The target is the bacterial anaerobic ribonucleoside-triphosphate reductase-activating protein.

Target sequence: MNTKLNIHAVIPSSRVNGPGARLVVFFQGCGRACPGCFNPETHSFGEREALLVDEIFKRLPKGQAEGITVSGGEPFAQKEGLSLLLKGARERALSTVVYTGFTIEELNKDEAAREALIYIDVLVDGPFIEQEKETTLLARGSSNQRLHFLTNRYTEEDFIMEGKVEVIIKADGAVVETGFSRAPLRAGLGR

Starting binder sequence: RRIRIENFDDLTIYVYAEDEEDAEEKAEEFLEEVEEEQGQEFILISSKYDPEEDRLTVSFRRR

This is the structural model for those sequences.
Amino acid sequence: MNTKLNIHAVIPSSRVNGPGARLVVFFQGCGRACPGCFNPETHSFGEREALLVDEIFKRLPKGQAEGITVSGGEPFAQKEGLSLLLKGARERALSTVVYTGFTIEELNKDEAAREALIYIDVLVDGPFIEQEKETTLLARGSSNQRLHFLTNRYTEEDFIMEGKVEVIIKADGAVVETGFSRAPLRAGLGR
Amino acid sequence: RRIRIENFDDLTIYVYAEDEEDAEEKAEEFLEEVEEEQGQEFILISSKYDPEEDRLTVSFRRR
């Protein structure tokens, strides 16, 4: 299989993008360009780094990882590559979490998207809406986004993240940041 | 140089570099920028260099 994925960044191990230590893959390209998006550098469809699935998995550190998280631009803009990546994760006994700007209802109307859904443990669906920033500490960008637990692997409690941020400084000097803000203080925000 | 995520308590910096001293310098420079931009001080919790991965992992907690 010779399908290459257009990838913005790979984080070999992150603890702030879902349960446990996870390989995080940020896809390149997104047609939505949501205002206030966490990953505006991922919006361009220009080629950033073309990787085979096997090349992505070579980025896993030695030692056990719990799973893979796929986010970035829009993972479902590269449906064939996404399905191959998710299948590769299952073959390696890695759990799967995917963030998408589409809704699950939209994805279910597309046969190729449904094929990828088969391999997903948790789907976080819906566009980022800046006015609805997450306030309940769930690992999502905004409250309109829904966590769909498509298998019995996880529950909502597994997705509570408490103001933890990770920064990756690559060998070439490029910087990637990821994670979720602490919820705003209830009474401390100027009423 | 600039961090977009605000209002957090825990920061982990991963630096990929072949030289541990170079990685430590980059992490310190980055942390100083974060502290200045956010007006917050961070306390070092742990630091570990993995030479097989060419990776420094440094964890900080907001003071």

All structures and binding effects here are model predictions, so experiments might show something different.

## Variant 1: I5V and F8M

Problem: Briefly, what do I5V and F8M do to binding?

Solution: They are predicted to impair it. In the starting binder's loop, Ile5 lies against target Val165, Glu177, Thr178, Gly179 and Ser181, and Phe8 against target Gly163 and Val165. The variant cannot be placed reliably on the target, and neither substitution can be blamed alone. The starting binder remains the parent sequence, the best design so far.

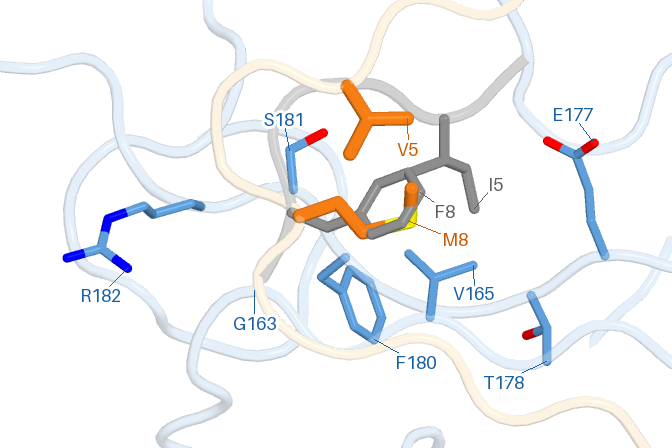
I5V and F8M are laid onto the parent sequence's pose near target Val165 and Glu177, with old side chains gray, new ones orange and target residues blue. The close-ups each come from a single predicted structure, whose polar contacts are dashed; the text follows the consensus of the predictions, so the two can differ.

## Variant 2: N7L

Problem: How would N7L change the interaction with the target?

Solution: The prediction is that it likely wouldn't. Binder loop residue Asn7 pairs its backbone with target Arg182. Leucine keeps that pairing and trades a further hydrogen bond for packing against target Arg182 and Pro184, perhaps an even exchange. The parent sequence keeps Asn7.

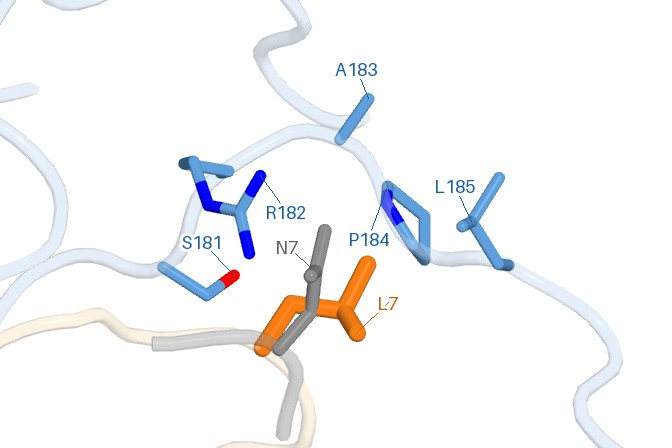
N7L is shown beside target Arg182 and Pro184.

## Variant 3: F8Y and L11Y

Problem: Do F8Y and L11Y make this binder stickier to the target?

Solution: No, it is modelled as less sticky. Binder Phe8 and Leu11, the latter in the first strand, both touch target Val165. Larger, more polar tyrosines may suit that nonpolar spot poorly, but no dependable bound structure emerges to confirm it. Both are dropped.

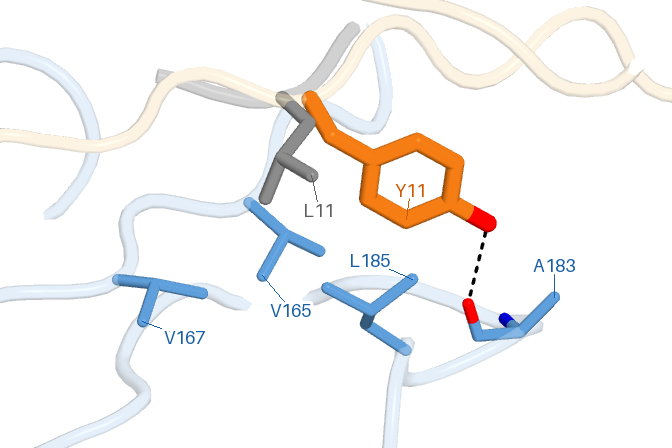
L11Y is shown near target Val165, Val167 and Leu185.

## Variant 4: Y14Q

Problem: Does Y14Q hurt binding?

Solution: No, it is predicted to help. In the binder's first strand, Tyr14 hydrogen-bonds to target Glu166 and rests against it and Ile168. Glutamine retains the Ile168 contact and the backbone pairing with target Val167 and Ile169, while hydrogen-bonding to the backbone of target Ser13. Its flexible amide may fit this polar site better. Y14Q enters the parent sequence.

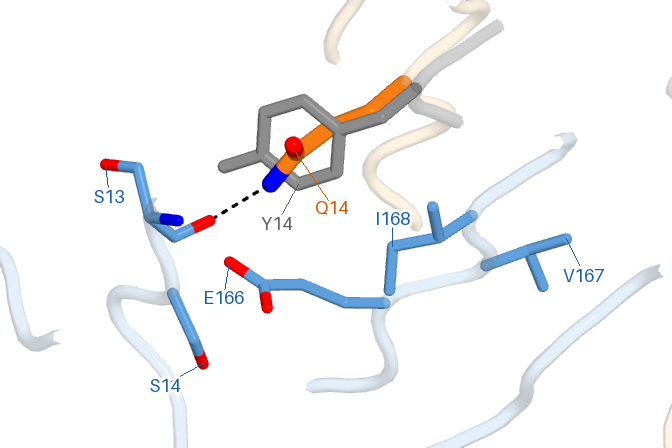
Y14Q is shown with target Ser13, Glu166 and Ile168.

## Variant 5: I5F

Problem: In short, what does I5F mean for binding?

Solution: No real effect is predicted. Phenylalanine covers the same target residues as binder Ile5, including Val165 and Thr178, which suggests there is room for a ring. Nearby, binder Asn7 loses hydrogen bonds to target Arg182, while binder Arg4 gains one to target Glu177. Isoleucine stays.

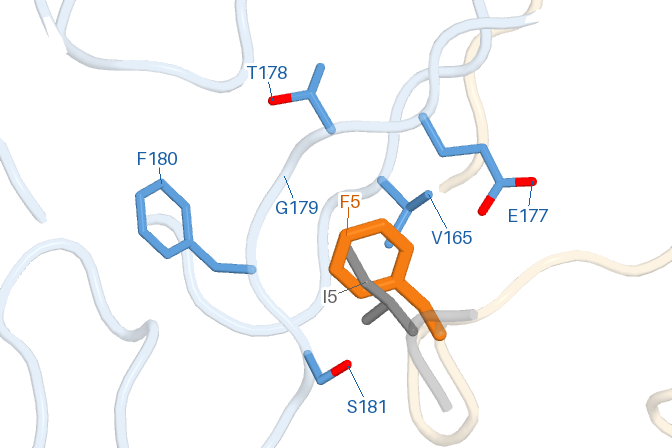
I5F is shown against target Val165 and Glu177 through Ser181.

## Variant 6: F8L

Problem: How would F8L alter the interaction?

Solution: It would greatly weaken predicted binding. Leucine still touches target Val165 but loses the ring's contact with target Gly163. The binder shifts, and its Ile3, Arg4 and Ile5 each lose a contact with target Glu177. Position 8 may therefore help seat the whole loop. The parent sequence keeps Phe8.

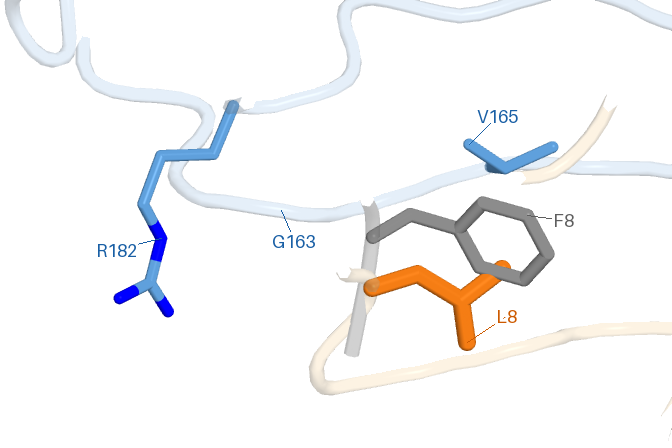
F8L is shown with target Gly163, Val165 and Arg182.

## Variant 7: E52V

Problem: Does E52V make the binder stickier?

Solution: No, it is computed to be about equally sticky. Binder Glu52, in a loop, only grazes target Lys62 in the parent sequence, and valine does the same. So marginal a contact probably makes the charge dispensable. The substitution is not kept.

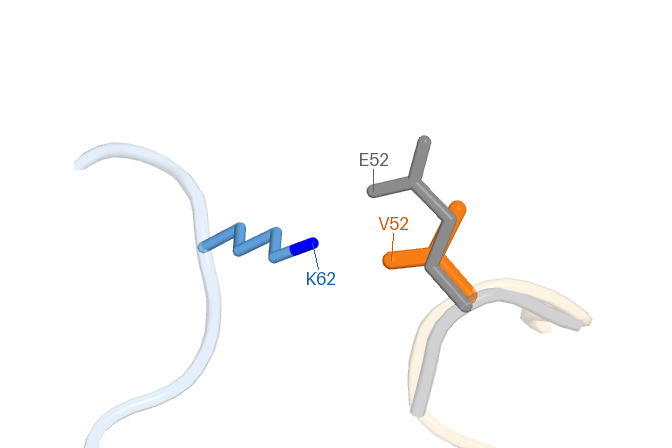
E52V is shown near target Lys62.

## Variant 8: F8I

Problem: Does F8I hurt the binder's binding?

Solution: No, predicted binding is essentially unchanged. Like leucine, isoleucine holds target Val165 and lets go of Gly163. This time, however, the binder stays in place, its Asp9 packs against target Gly163, and its Glu6 backbone bonds to target Ser181. Since leucine and isoleucine are the same size, shape seems to matter. Phenylalanine is retained.

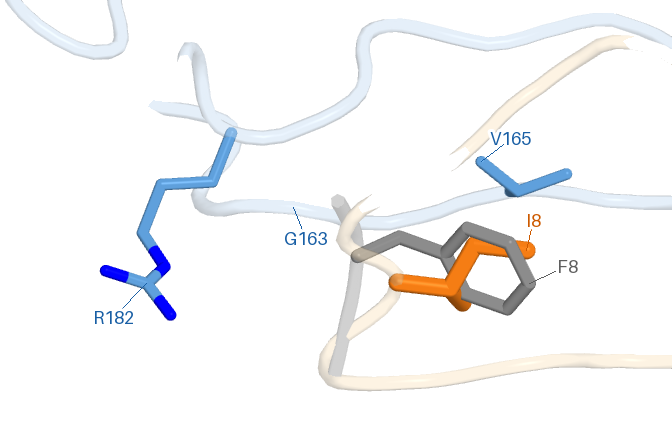
F8I is shown beside target Gly163, Val165 and Arg182.

## Variant 9: Q14R

Problem: Briefly, how does Q14R affect binding?

Solution: It severely impairs modelled binding. Arginine keeps the strand pairing and forms a salt bridge with target Glu166, but gives up glutamine's contacts with target Ser13 and Ile168. Binder Thr12 also loses its packing against that glutamate. The new charge pair apparently cannot repay these losses, so the parent sequence keeps Gln14.

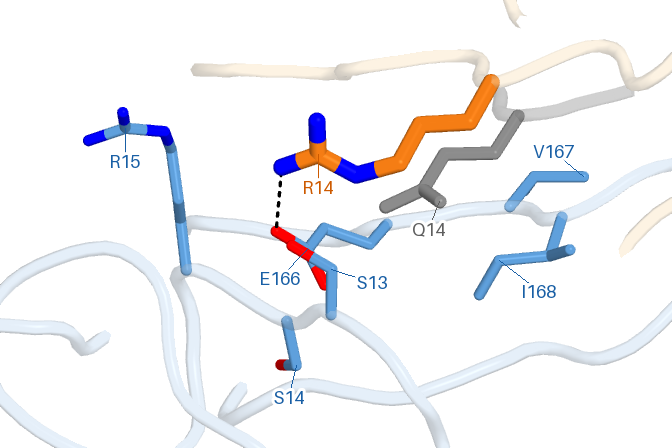
Q14R is shown with target Ser13, Glu166 and Ile168.

## Variant 10: F8N and Y16Q

Problem: How would F8N and Y16Q together change the interaction?

Solution: They are expected to weaken it sharply. Binder Phe8 covers target Gly163 and Val165, while Tyr16, in the binder's first strand, leans on target Ile168 and Lys170. Replacing both rings with amides plausibly removes useful packing, but the variant's placement is too uncertain to tell, and the two effects cannot be separated. Neither is kept.

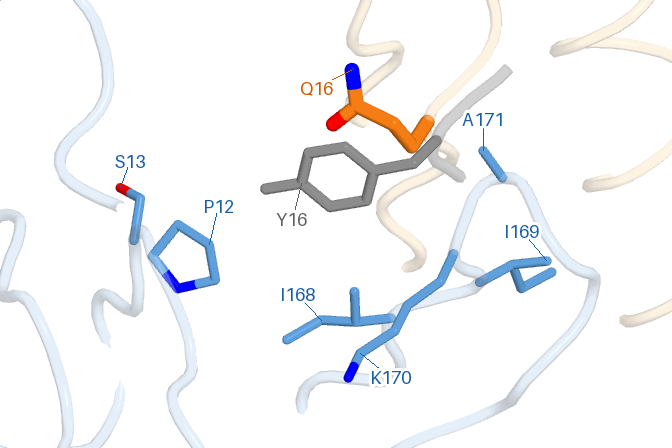
Y16Q is shown near target Pro12, Ile168 and Lys170.

## Variant 11: L11F

Problem: Is the binder stickier with L11F?

Solution: No, it is predicted to be less sticky. Binder Leu11 touches target Val165, whereas phenylalanine meets target Leu185 instead. The binder moves, gaining contacts with target Arg186 while its Ile5 loses target Thr178 and Gly179. The ring may be too bulky for the original fit. Leucine stays.

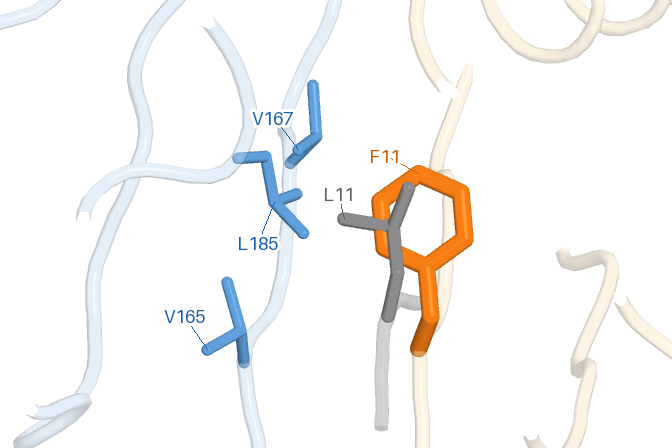
L11F is shown among target Val165, Val167 and Leu185.

## Variant 12: T12I and E53N

Problem: Do T12I and E53N hurt binding?

Solution: No, in the prediction they help. Binder Ile12, like threonine, pairs its backbone with target Val165 and Val167 and lies against target Glu166. Binder loop residue Asn53 preserves glutamate's contacts with target Pro61 and the Lys62 backbone, and adds packing against that lysine. These small differences do not settle which substitution matters. Both join the parent sequence.

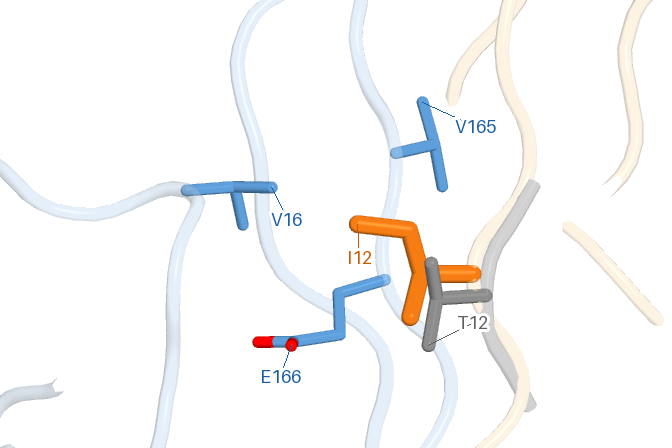
T12I is shown with target Val16, Val165 and Glu166.

## Variant 13: R4E and Y16W

Problem: In brief, what do R4E and Y16W do to binding?

Solution: They impair computed binding. Binder loop residue Arg4 hydrogen-bonds to target Phe38 and Glu177, but glutamate finds no lasting partner, perhaps because nearby acidic residues repel it. At binder position 16, tryptophan exchanges target Ile168 for Pro12 and Pro61. The binder shifts, and its Ile5 loses target Glu177 and Gly179. Either substitution could be responsible, and both are discarded.

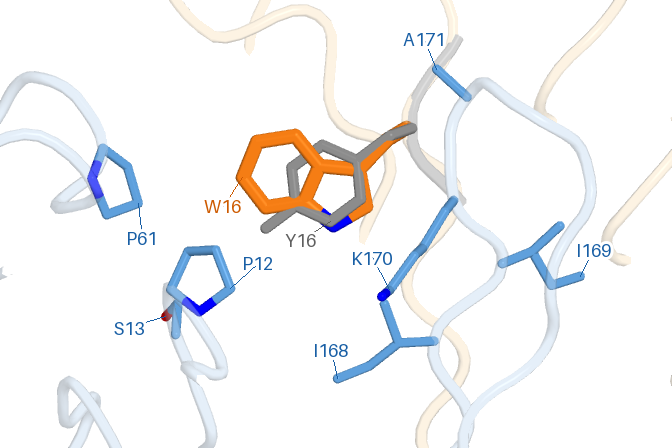
Y16W is shown near target Pro12, Pro61, Ile168 and Lys170.

## Variant 14: S59D

Problem: How would S59D change the interaction with the target?

Solution: It is predicted to strengthen it. Ser59, in the binder's third strand, makes no persistent target contact. Aspartate forms a salt bridge with target Arg15, which now also packs against binder Ile12. The negative charge may hold the arginine where both binder residues can use it. S59D is carried forward.

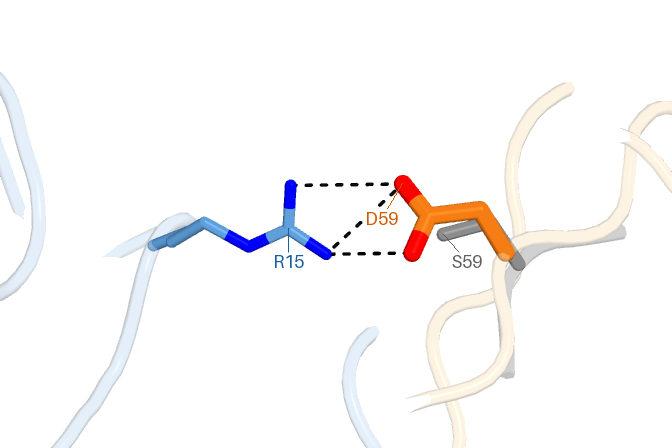
S59D is shown beside target Arg15.

## Variant 15: I12T

Problem: Does I12T make this binder stickier?

Solution: No, it is modelled as less sticky. Threonine maintains the strand pairing and the contact with target Glu166 but no longer touches target Arg15, and binder Asp59 loses its salt bridge too. This reversal isolates the value of binder Ile12 in the current parent sequence, where its larger nonpolar surface may support the arginine. Isoleucine remains.

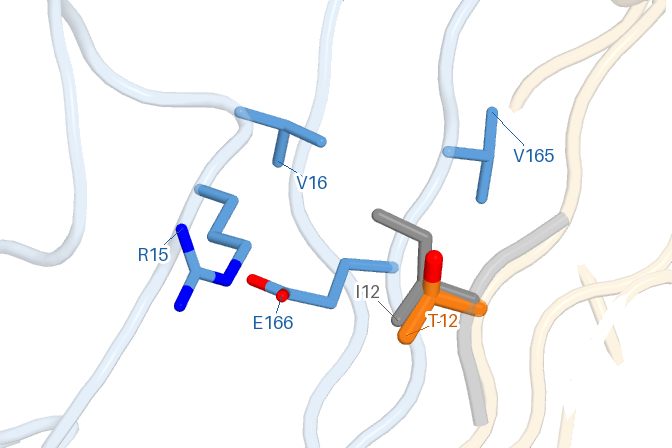
I12T is shown with target Arg15, Val16 and Glu166.

## Variant 16: E52D and D54E

Problem: Do E52D and D54E harm binding?

Solution: No, it is expected to be essentially unchanged. Binder Glu52 now rests against target Lys62, which the shorter aspartate only brushes. Position 54, in the binder's third strand, has no regular target partner either way. Both substitutions preserve charge at apparently peripheral sites, and neither is adopted.

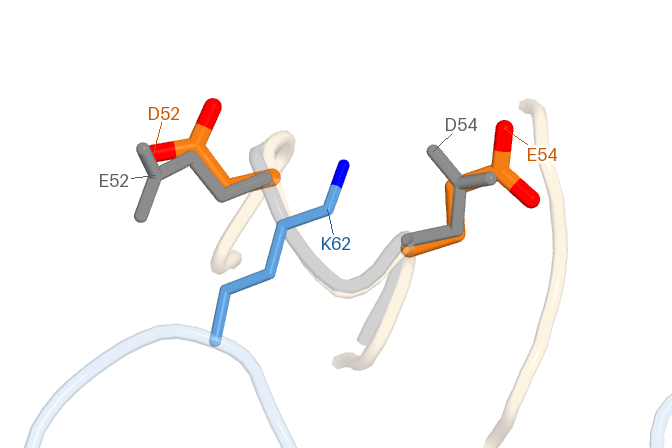
E52D and D54E are shown with target Lys62.

## Variant 17: I3L

Problem: Briefly, what is the effect of I3L on binding?

Solution: Essentially none is predicted. Binder loop residue Ile3 touches target Val165, whereas leucine touches target Glu177. Next door, binder Arg4 swaps its salt bridge with target Glu41 for a hydrogen bond to the backbone of target Phe38. These trades seem to balance, and the parent sequence stands.

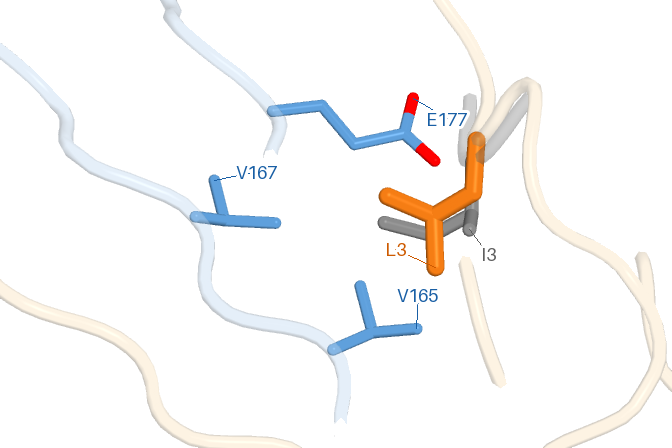
I3L is shown near target Val165, Val167 and Glu177.

## Variant 18: I12W

Problem: How would I12W change the interaction?

Solution: It would likely leave predicted binding as it is. Tryptophan keeps isoleucine's contacts with target Arg15 and Glu166 and extends to target Val16 and Lys164. Binder Asp10 gains a salt bridge with that lysine, while binder Leu11 loses target Val165. The contacts do not clearly explain why the broader coverage brings no gain. Isoleucine is kept.

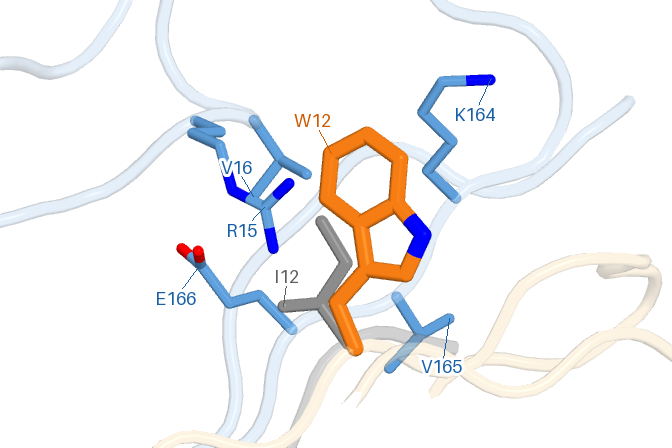
I12W is shown with target Arg15, Val16, Lys164 and Glu166.

## What this target wants

The best design carries T12I, Y14Q, E53N and S59D. It is predicted to bind far better than the starting binder, with a confidently modelled interface.

Final binder sequence: RRIRIENFDDLIIQVYAEDEEDAEEKAEEFLEEVEEEQGQEFILISSKYDPENDRLTVDFRRR

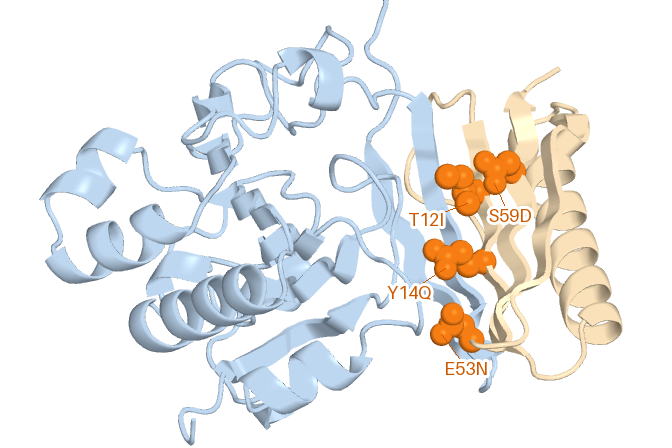
The whole final complex is shown with the target pale blue, the binder pale orange and the side chains that differ from the start as orange spheres.

The predictions favor a binder whose backbone, at positions 9, 10, 12, 14 and 16, pairs with the target strand from Gly163 to Ile169. Along that stretch they favor glutamine at binder position 14, reaching target Ser13, and a sizeable hydrophobic residue at position 12, either isoleucine or tryptophan, against target Arg15. Aspartate at binder position 59 complements the same arginine.

Around target Val165, they favor nonpolar side chains of particular shapes: isoleucine or phenylalanine at binder positions 5 and 8, and leucine at 11. Binder Arg4 and Tyr16 appear worth keeping, although they are changed only in double substitutions. Phe30, in the binder's helix, covers target Val167, Ile169 and Val175 but is untested. Binder positions 3, 7, 52 and 54 tolerate the substitutions tried.

The predictions disfavor leucine at binder position 8, an aromatic ring at 11, threonine at 12 and arginine at 14. More generally, they favor adding contacts while the binder's loop stays seated against target Glu177 through Gly179, and avoiding substitutions that buy a new contact by unsettling that fit.